# A strand-pairing minibinder for a DUF402 protein

The starting design, a 68-residue minibinder, lay against a DUF402 domain-containing protein from Clostridia.

Target sequence: MKNTVIDFVQMTETVDKDGRKHEYLIDDMQVYESYLHYKRNYVNHPYHKSIEYHLFPEENIGVYVLTQYQNLNIDKAEIYKYYVDMVSVTKSSQKWTVKDLYLDFIIKCDGKHYVVDVDEFNDAIKSAEMNSEDISCALSGLDNILKGYYKSFDINEFINSLIKKYSMEESKIFNSMRRLNYGT

Starting binder: MVKLSKFYKILRAYRTSDGNKIIFLIDENGEPYLYLSGAGDSNDLDAKIIKVDKEIFIELYEKVKKLN

This is the structural model for those sequences.
Amino acid sequence: MKNTVIDFVQMTETVDKDGRKHEYLIDDMQVYESYLHYKRNYVNHPYHKSIEYHLFPEENIGVYVLTQYQNLNIDKAEIYKYYVDMVSVTKSSQKWTVKDLYLDFIIKCDGKHYVVDVDEFNDAIKSAEMNSEDISCALSGLDNILKGYYKSFDINEFINSLIKKYSMEESKIFNSMRRLNYGT
Amino acid sequence: MVKLSKFYKILRAYRTSDGNKIIFLIDENGEPYLYLSGAGDSNDLDAKIIKVDKEIFIELYEKVKKLN
């Protein structure tokens, strides 16, 4: 079982996989009611330089956008470009806890896409590691990413549509601030 | 561990190249604040929350967003 805590005050991502915790520093993050975005470096990876993460609790997906170092001499079929987790999110004012629900959708640098870890998902159902809500969230996430991606086979178009949907909160807040600033 | 009051909403958190933290906060009345913590303050023990003018808050937020 993998759980991730994204702490807004400490600006950290702490990944707990089977009792082993790894903490990563976040460089920049935005938090909306239904959307979290962050950027950070990829620690100790031979060809991934940085991570950009888009978390959509309502869609039950978390999207890692992986940036590679330039001029790699590695087969593009071996390198992940987008890695999509199916997730459920528990929110608080200072942190979000992200439960990994086993199913993943990946796009590699050669442009091929895969749904992976369906066997691990099935095993987690059989062992009762997931309750019925978790299973529903995982299937909802998979449905959302497949429908969104297959519209145009452009994951960025899908991500941008969700960002637009959930980023209106920022404009509303800043417009409210500006309205109180009359010229006299 | 530093815990913010529940009445603050976090809009954006930014870490400078030198490791300092700047966190953009809105209180329950919509008033803007900055949470500031220096590099090397690993538990934010000396963090400060300061109220800022709305125009300055928006301008700084927009500049940070443009850099990232």
């Amino acid at each position: 079982m993998k759980n991730t805590v994204i702490d807004f005050v400490q600006m950290t991502e702490t990944v707990d996989k089977d009792g082993r915790k790894h903490e990563y520093l976040i460089d920049d993050m935005q938090v909306y009611e239904s959307y979290l975005h962050y950027k950070r470096n990829y620690v100790n990876h031979p060809y991934h330089k940085s991570i950009e993460y888009h978390l959509f609790p309502e869609e039950n997906i978390g999207v890692y956008v992986l940036t590679q170092y330039q001029n790699l001499n590695i087969d593009k079929a071996e390198i992940y470009k987008y890695y999509v987790d199916m997730v459920s999110v528990t929110k608080s004012s200072q942190k979000w806890t992200v439960k990994d629900l086993y199913l993943d959708f990946i796009i590699k640098c050669d442009g091929k896409h895969y749904v992976v870890d369906v066997d691990e998902f099935n095993d987690a159902i059989k062992s009762a590691e997931m309750n019925s809500e978790d299973i529903s969230c995982a299937l909802s996430g998979l449905d959302n990413i497949l429908k969104g991606y297959y519209k145009s086979f452009d994951i960025n178009e899908f991500i941008n549509s969700l960002i637009k949907k959930y980023s209106m909160e920022e404009s509303k807040i800043f417009n409210s601030m500006r309205r109180l600033n009359y010229g006299t | 561990m530093v815990k913010l009051s529940k009445f603050y909403k976090i809009l954006r958190a930014y870490r400078t190249s030198d490791g300092n933290k700047i966190i953009f906060l809105i209180d329950e009345n919509g008033e803007p604040y900055l949470y500031l913590s220096g590099a090397g303050d690993s538990n934010d023990l000396d963090a400060k929350i300061i109220k800022v003018d709305k125009e300055i808050f928006i301008e700084l937020y927009e500049k940070v967003k443009k850099l990232n």

The binder's first strand paired with a target strand, with backbone hydrogen bonds from L11, A13 and R15 to target V31, M29 and D27, respectively. The binder's helix rested against target E170, F174 and M177, while L4, K21, I23 and Y35 gathered around target V9.

All structures and changes in binding were computed, and none was confirmed by measurement. Each step mutated the template, meaning the best design so far. Residues belong to the binder unless assigned to the target.

## 1. L11P + A13N + R15S + Y61E

These mutations were predicted to impair binding severely. The model found no reliable placement for the binder, so any explanation rests on the old contacts. Proline lacks the amide hydrogen used in strand pairing, serine cannot match the reach of R15, and E61 would bring negative charge near target E170. Any of these could have contributed.

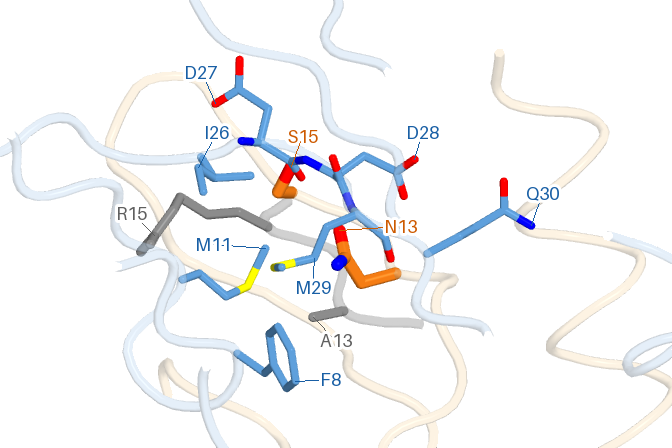
R15S and A13N, overlaid on the template's pose near target M11, D27 and M29, with old side chains gray, new ones orange and target residues blue. Throughout, dashed lines are the polar contacts of just the one model drawn; some don't hold up in repeat predictions, and the text doesn't count them.

## 2. A13G

By the model, A13G made the binder more likely to bind, and this variant became the template. Strand residue 13 gave up its contacts with target M11 and M29 but kept its backbone hydrogen bond to the latter. Perhaps even a methyl group crowded the paired strands. An unfavorable approach of E62 to target E170 also disappeared.

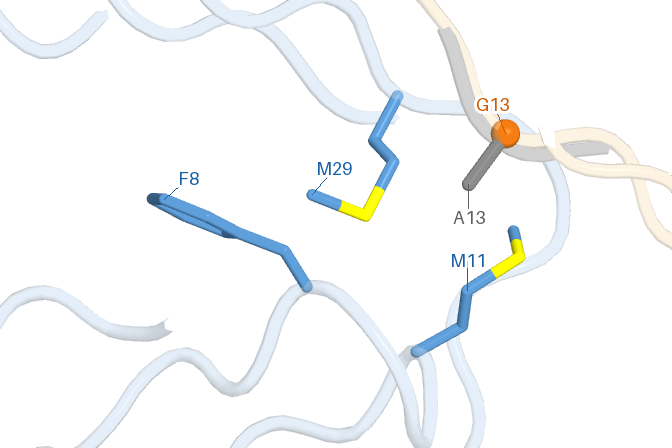
A13G beside target F8, M11 and M29.

## 3. R15Q + F57Y + I58V + K65R

Predicted binding fell sharply with this set. Q15 preserved the strand pairing but lost arginine's hydrogen bonds to the backbone of target Q10 and M11. On the helix, the shorter V58 no longer reached target F174 or R178, and R65 failed to keep the salt bridge to target E170. Y57 retained the old contacts. The damage could not be assigned to one mutation.

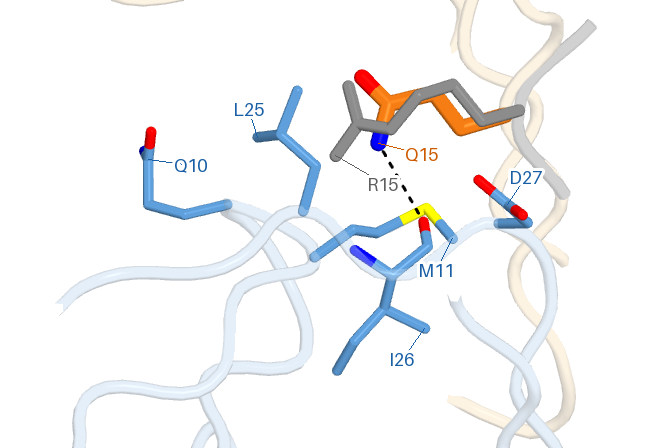
R15Q among target Q10, M11, L25, I26 and D27.

## 4. K6E + Y8I + R12M + N68S

Together, these mutations were predicted to improve binding, and all were carried into the template. Loop residue E6 gained a backbone hydrogen bond to target S93, with I8 grazing the same loop. M12 stayed against target Q30 but gave up arginine's salt bridge to target D28, while S68 kept the contacts of N68. Elsewhere, E62 formed a salt bridge with target R178, and K65 a hydrogen bond with target Y32. These gains may have outweighed the losses, though no mutation was tested alone.

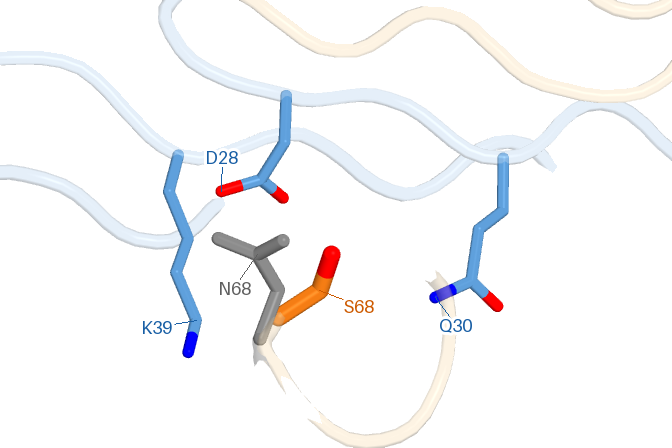
N68S near target D28, Q30 and K39.

## 5. F7Y + I8W + Y14H + R15G

The model judged this variant far less likely to bind and could not position it with confidence. Residues 7, 8 and 14 had touched the target lightly at most, whereas R15 had hydrogen-bonded to the backbone of target Q10, M11 and I26. Removing that side chain was the most plausible cause, although it was not isolated.

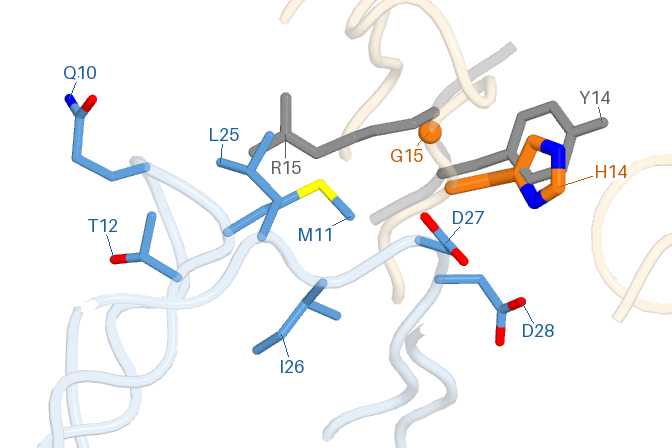
R15G and Y14H, overlaid on the template's pose near target Q10, M11, I26 and D28.

## 6. S5T + K54V + I58N + K65G

This combination was predicted to impair binding greatly. V54 lost touch with target M177, and polar N58 abandoned target F174 and M177. Glycine at 65 removed the bonds to target E170 and Y32, and T5 lost a backbone hydrogen bond to target Q94. With F57 and Y61 also shedding contacts, the helix appeared to have lost much of its hold.

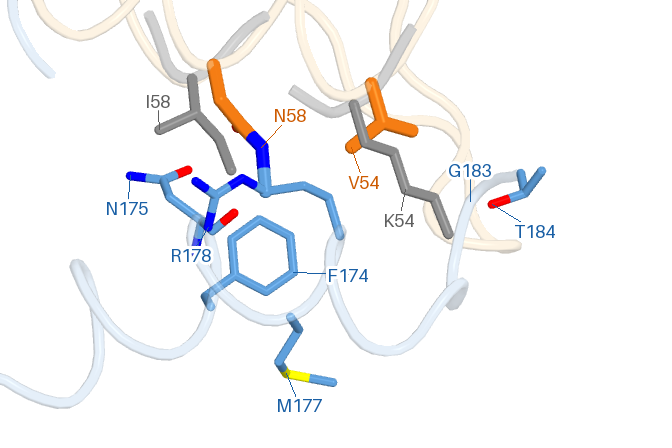
I58N and K54V facing target F174, M177 and R178.

## 7. I10V + Y14K + K21I + L60I

A large loss of binding was predicted here. V10 still met target F8 but no longer Q94, and I21 could not make lysine's hydrogen bond to the backbone of target V9. Residue 60 remained outside the interface. K14 gained a salt bridge to target D28, which evidently did not compensate.

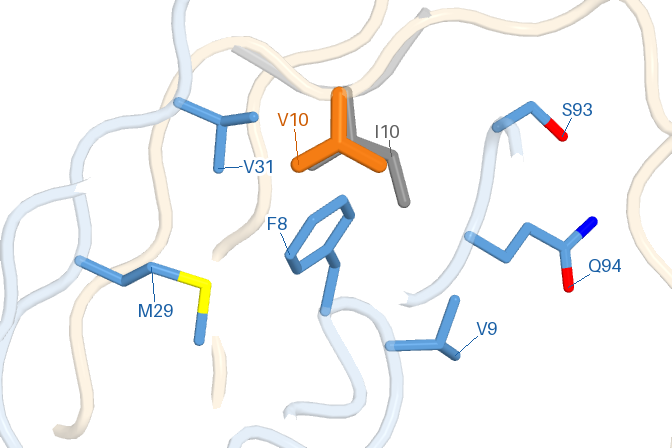
I10V near target F8, V9 and Q94.

## 8. I8T + R15E + F57Y + Y61F

These changes left the binder much less likely to bind, by the model, and no trustworthy complex emerged. R15E replaced a hydrogen-bond donor with a negative charge beside target D27. Y61F removed the hydroxyl suited to bonding with target E170. Both were plausible liabilities, but their effects could not be separated.

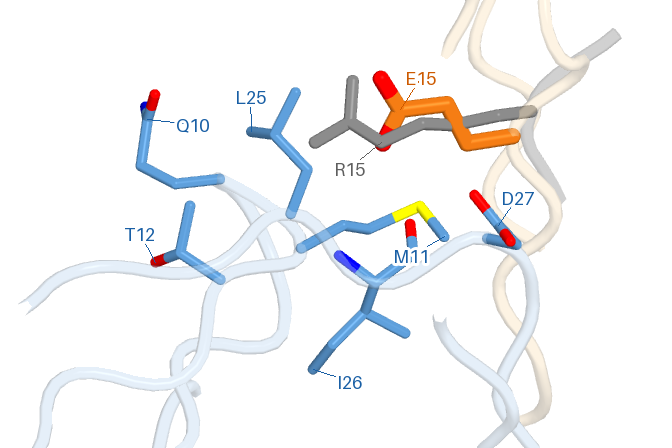
R15E, overlaid on the template's pose near target Q10, M11, I26 and D27.

## 9. E6K + F7L + L11I + I58W

The prediction for this set was impaired binding. K6 and I11 kept their backbone hydrogen bonds, I11 newly touched target F174, and L7 stayed clear of the target. W58 met target F174 and M177 but lost R178, while K54 left target M177 and F57 left target F174. The bulky indole may have disturbed the fit of its helical neighbors.

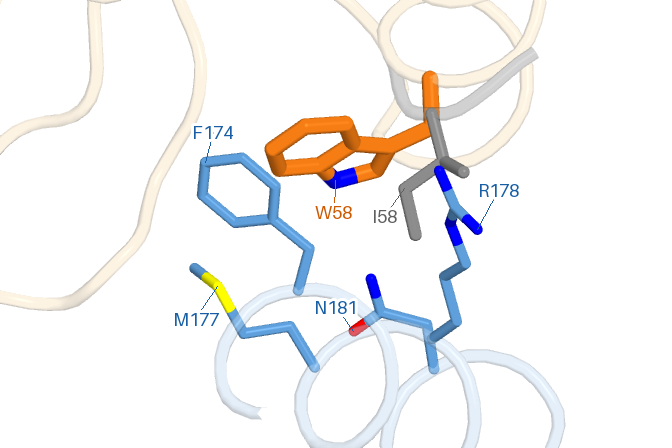
I58W beside target F174, M177, R178 and N181.

## 10. L4R + D44F + F57Y + I58V

Binding was predicted to suffer heavily. R4 lost leucine's contact with target V9 and its backbone hydrogen bond to target Q94. F44 traded a hydrogen bond with target Q10 for contacts with target V9 and Q94, and Y35 slipped off that valine. Y57 and V58 kept their partners, so the visible disruption lay mainly around the target's loops.

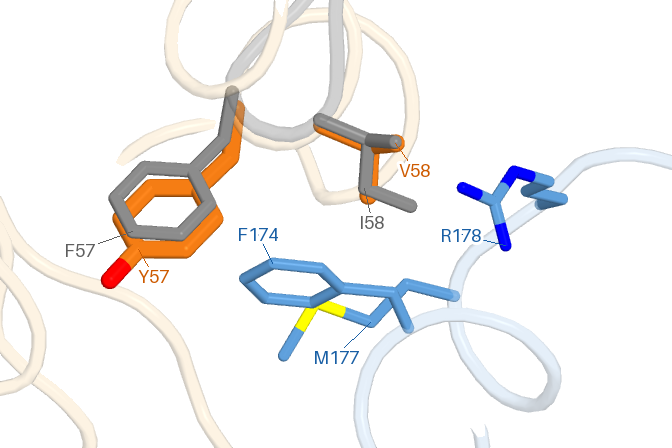
I58V and F57Y against target F174, M177 and R178.

## 11. F57L

On its own, F57L was predicted to impair binding severely. Leucine maintained neither of the ring's contacts with target F174 and M177. The whole binder shifted, I58 also lost target F174, and contacts along the first strand rearranged. Since leucine is hydrophobic too, the ring's size and flat shape probably mattered for seating the helix.

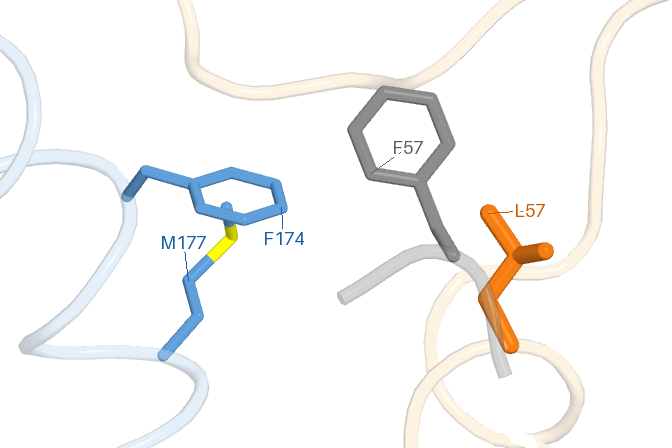
F57L opposite target F174 and M177.

## 12. K21I

The model rated K21I less likely to bind. Isoleucine, on the second strand, touched target Q10 and M11, but the hydrogen bond to the backbone of target V9 was gone. Lysine probably suited the site because it offered both a hydrocarbon stem and a terminal donor. This loss could explain part of the larger decline in step 7.

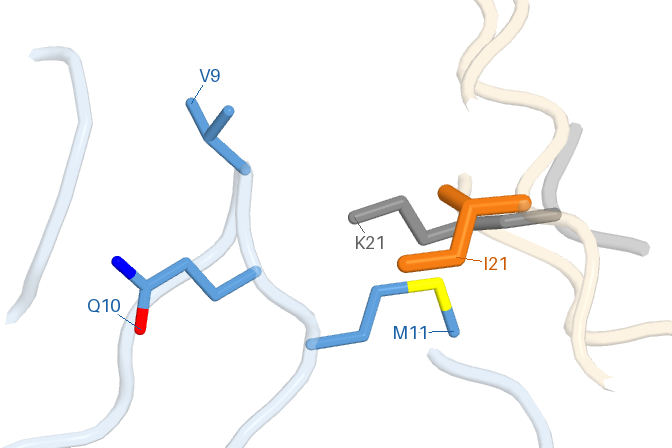
K21I beside target V9, Q10 and M11.

## 13. I10T

I10T was predicted to impair binding. Threonine kept contact with target F8 and hydrogen-bonded to target Q94, as did the backbone of I8. However, L4 lost its hold on target V9 and Q94. Isoleucine's larger nonpolar surface may have supported the binder's N-terminal loop better than the new polar bonds did.

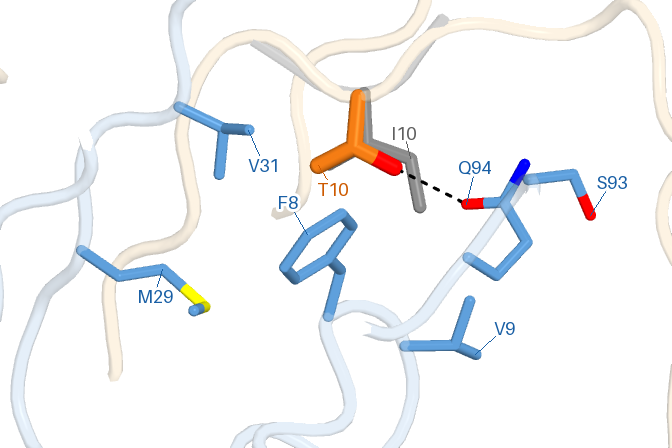
I10T near target F8, V9 and Q94.

## 14. G13A + Y14K + S42K + D44I

This variant was far less likely to bind, according to the model. A13 regained its contacts with target M11 and M29, reversing the favorable change of step 2. K14 again paired with target D28, and K42 only brushed target Q10. I44 exchanged a hydrogen bond to that glutamine for contact with target V9, while L4 and E6 lost their backbone bonds to target Q94 and S93. The cost was probably shared.

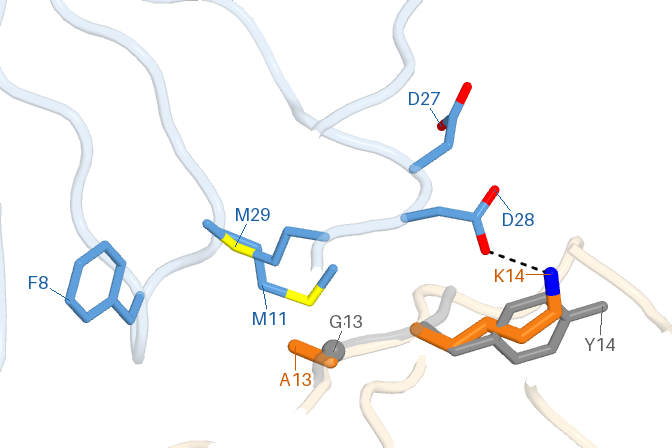
G13A and Y14K near target M11, D28 and M29.

## 15. G13L

G13L alone was predicted to impair binding drastically, and the binder could not be placed reliably. Glycine had lain within the strand pairing, where even alanine reached target M11 and M29. Leucine was probably too large to fit while the backbones stayed bonded.

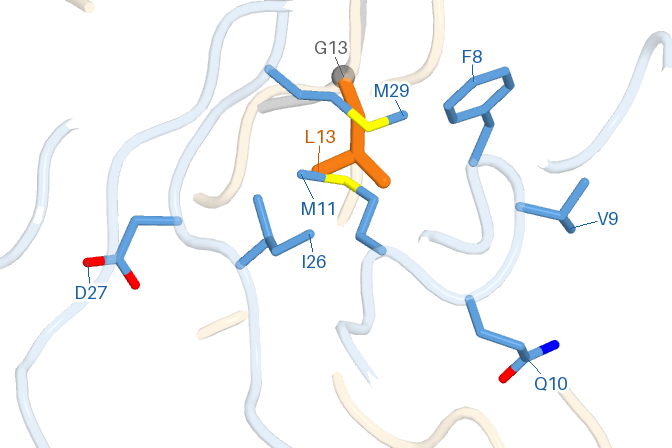
G13L, overlaid on the template's pose near target F8, M11 and M29.

## The resulting design

The best design was the template from step 4, carrying K6E + Y8I + R12M + A13G + N68S. It was predicted to bind far better than the start, with a confidently modelled interface.

Final binder: MVKLSEFIKILMGYRTSDGNKIIFLIDENGEPYLYLSGAGDSNDLDAKIIKVDKEIFIELYEKVKKLS

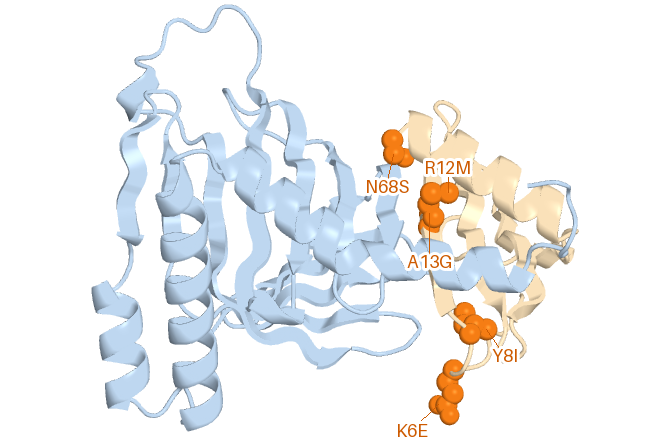
The final complex, with the target pale blue, the binder pale orange and side chains that differ from the start as orange spheres.

## What the target wants

The predictions favored a strand paired with target D27, M29 and V31, with glycine at binder position 13 rather than anything bulkier. They also favored long hydrogen-bond donors reaching the target's backbone, at K21 and probably R15, although R15 was only ever replaced alongside other mutations.

Against target F174 and M177, the model preferred the aromatic ring of F57 to leucine. Combined mutations also supported keeping the medium-sized hydrophobe I58, with Y61 and K65 as polar partners for target E170. Near target F8, V9 and Q94, it favored nonpolar I10 and, less certainly, L4.

The changes to avoid, by these predictions, were crowding position 13, shrinking the ring at 57, making position 10 polar and removing the donors at 15 or 21. New contacts elsewhere did not make up for disturbing these positions.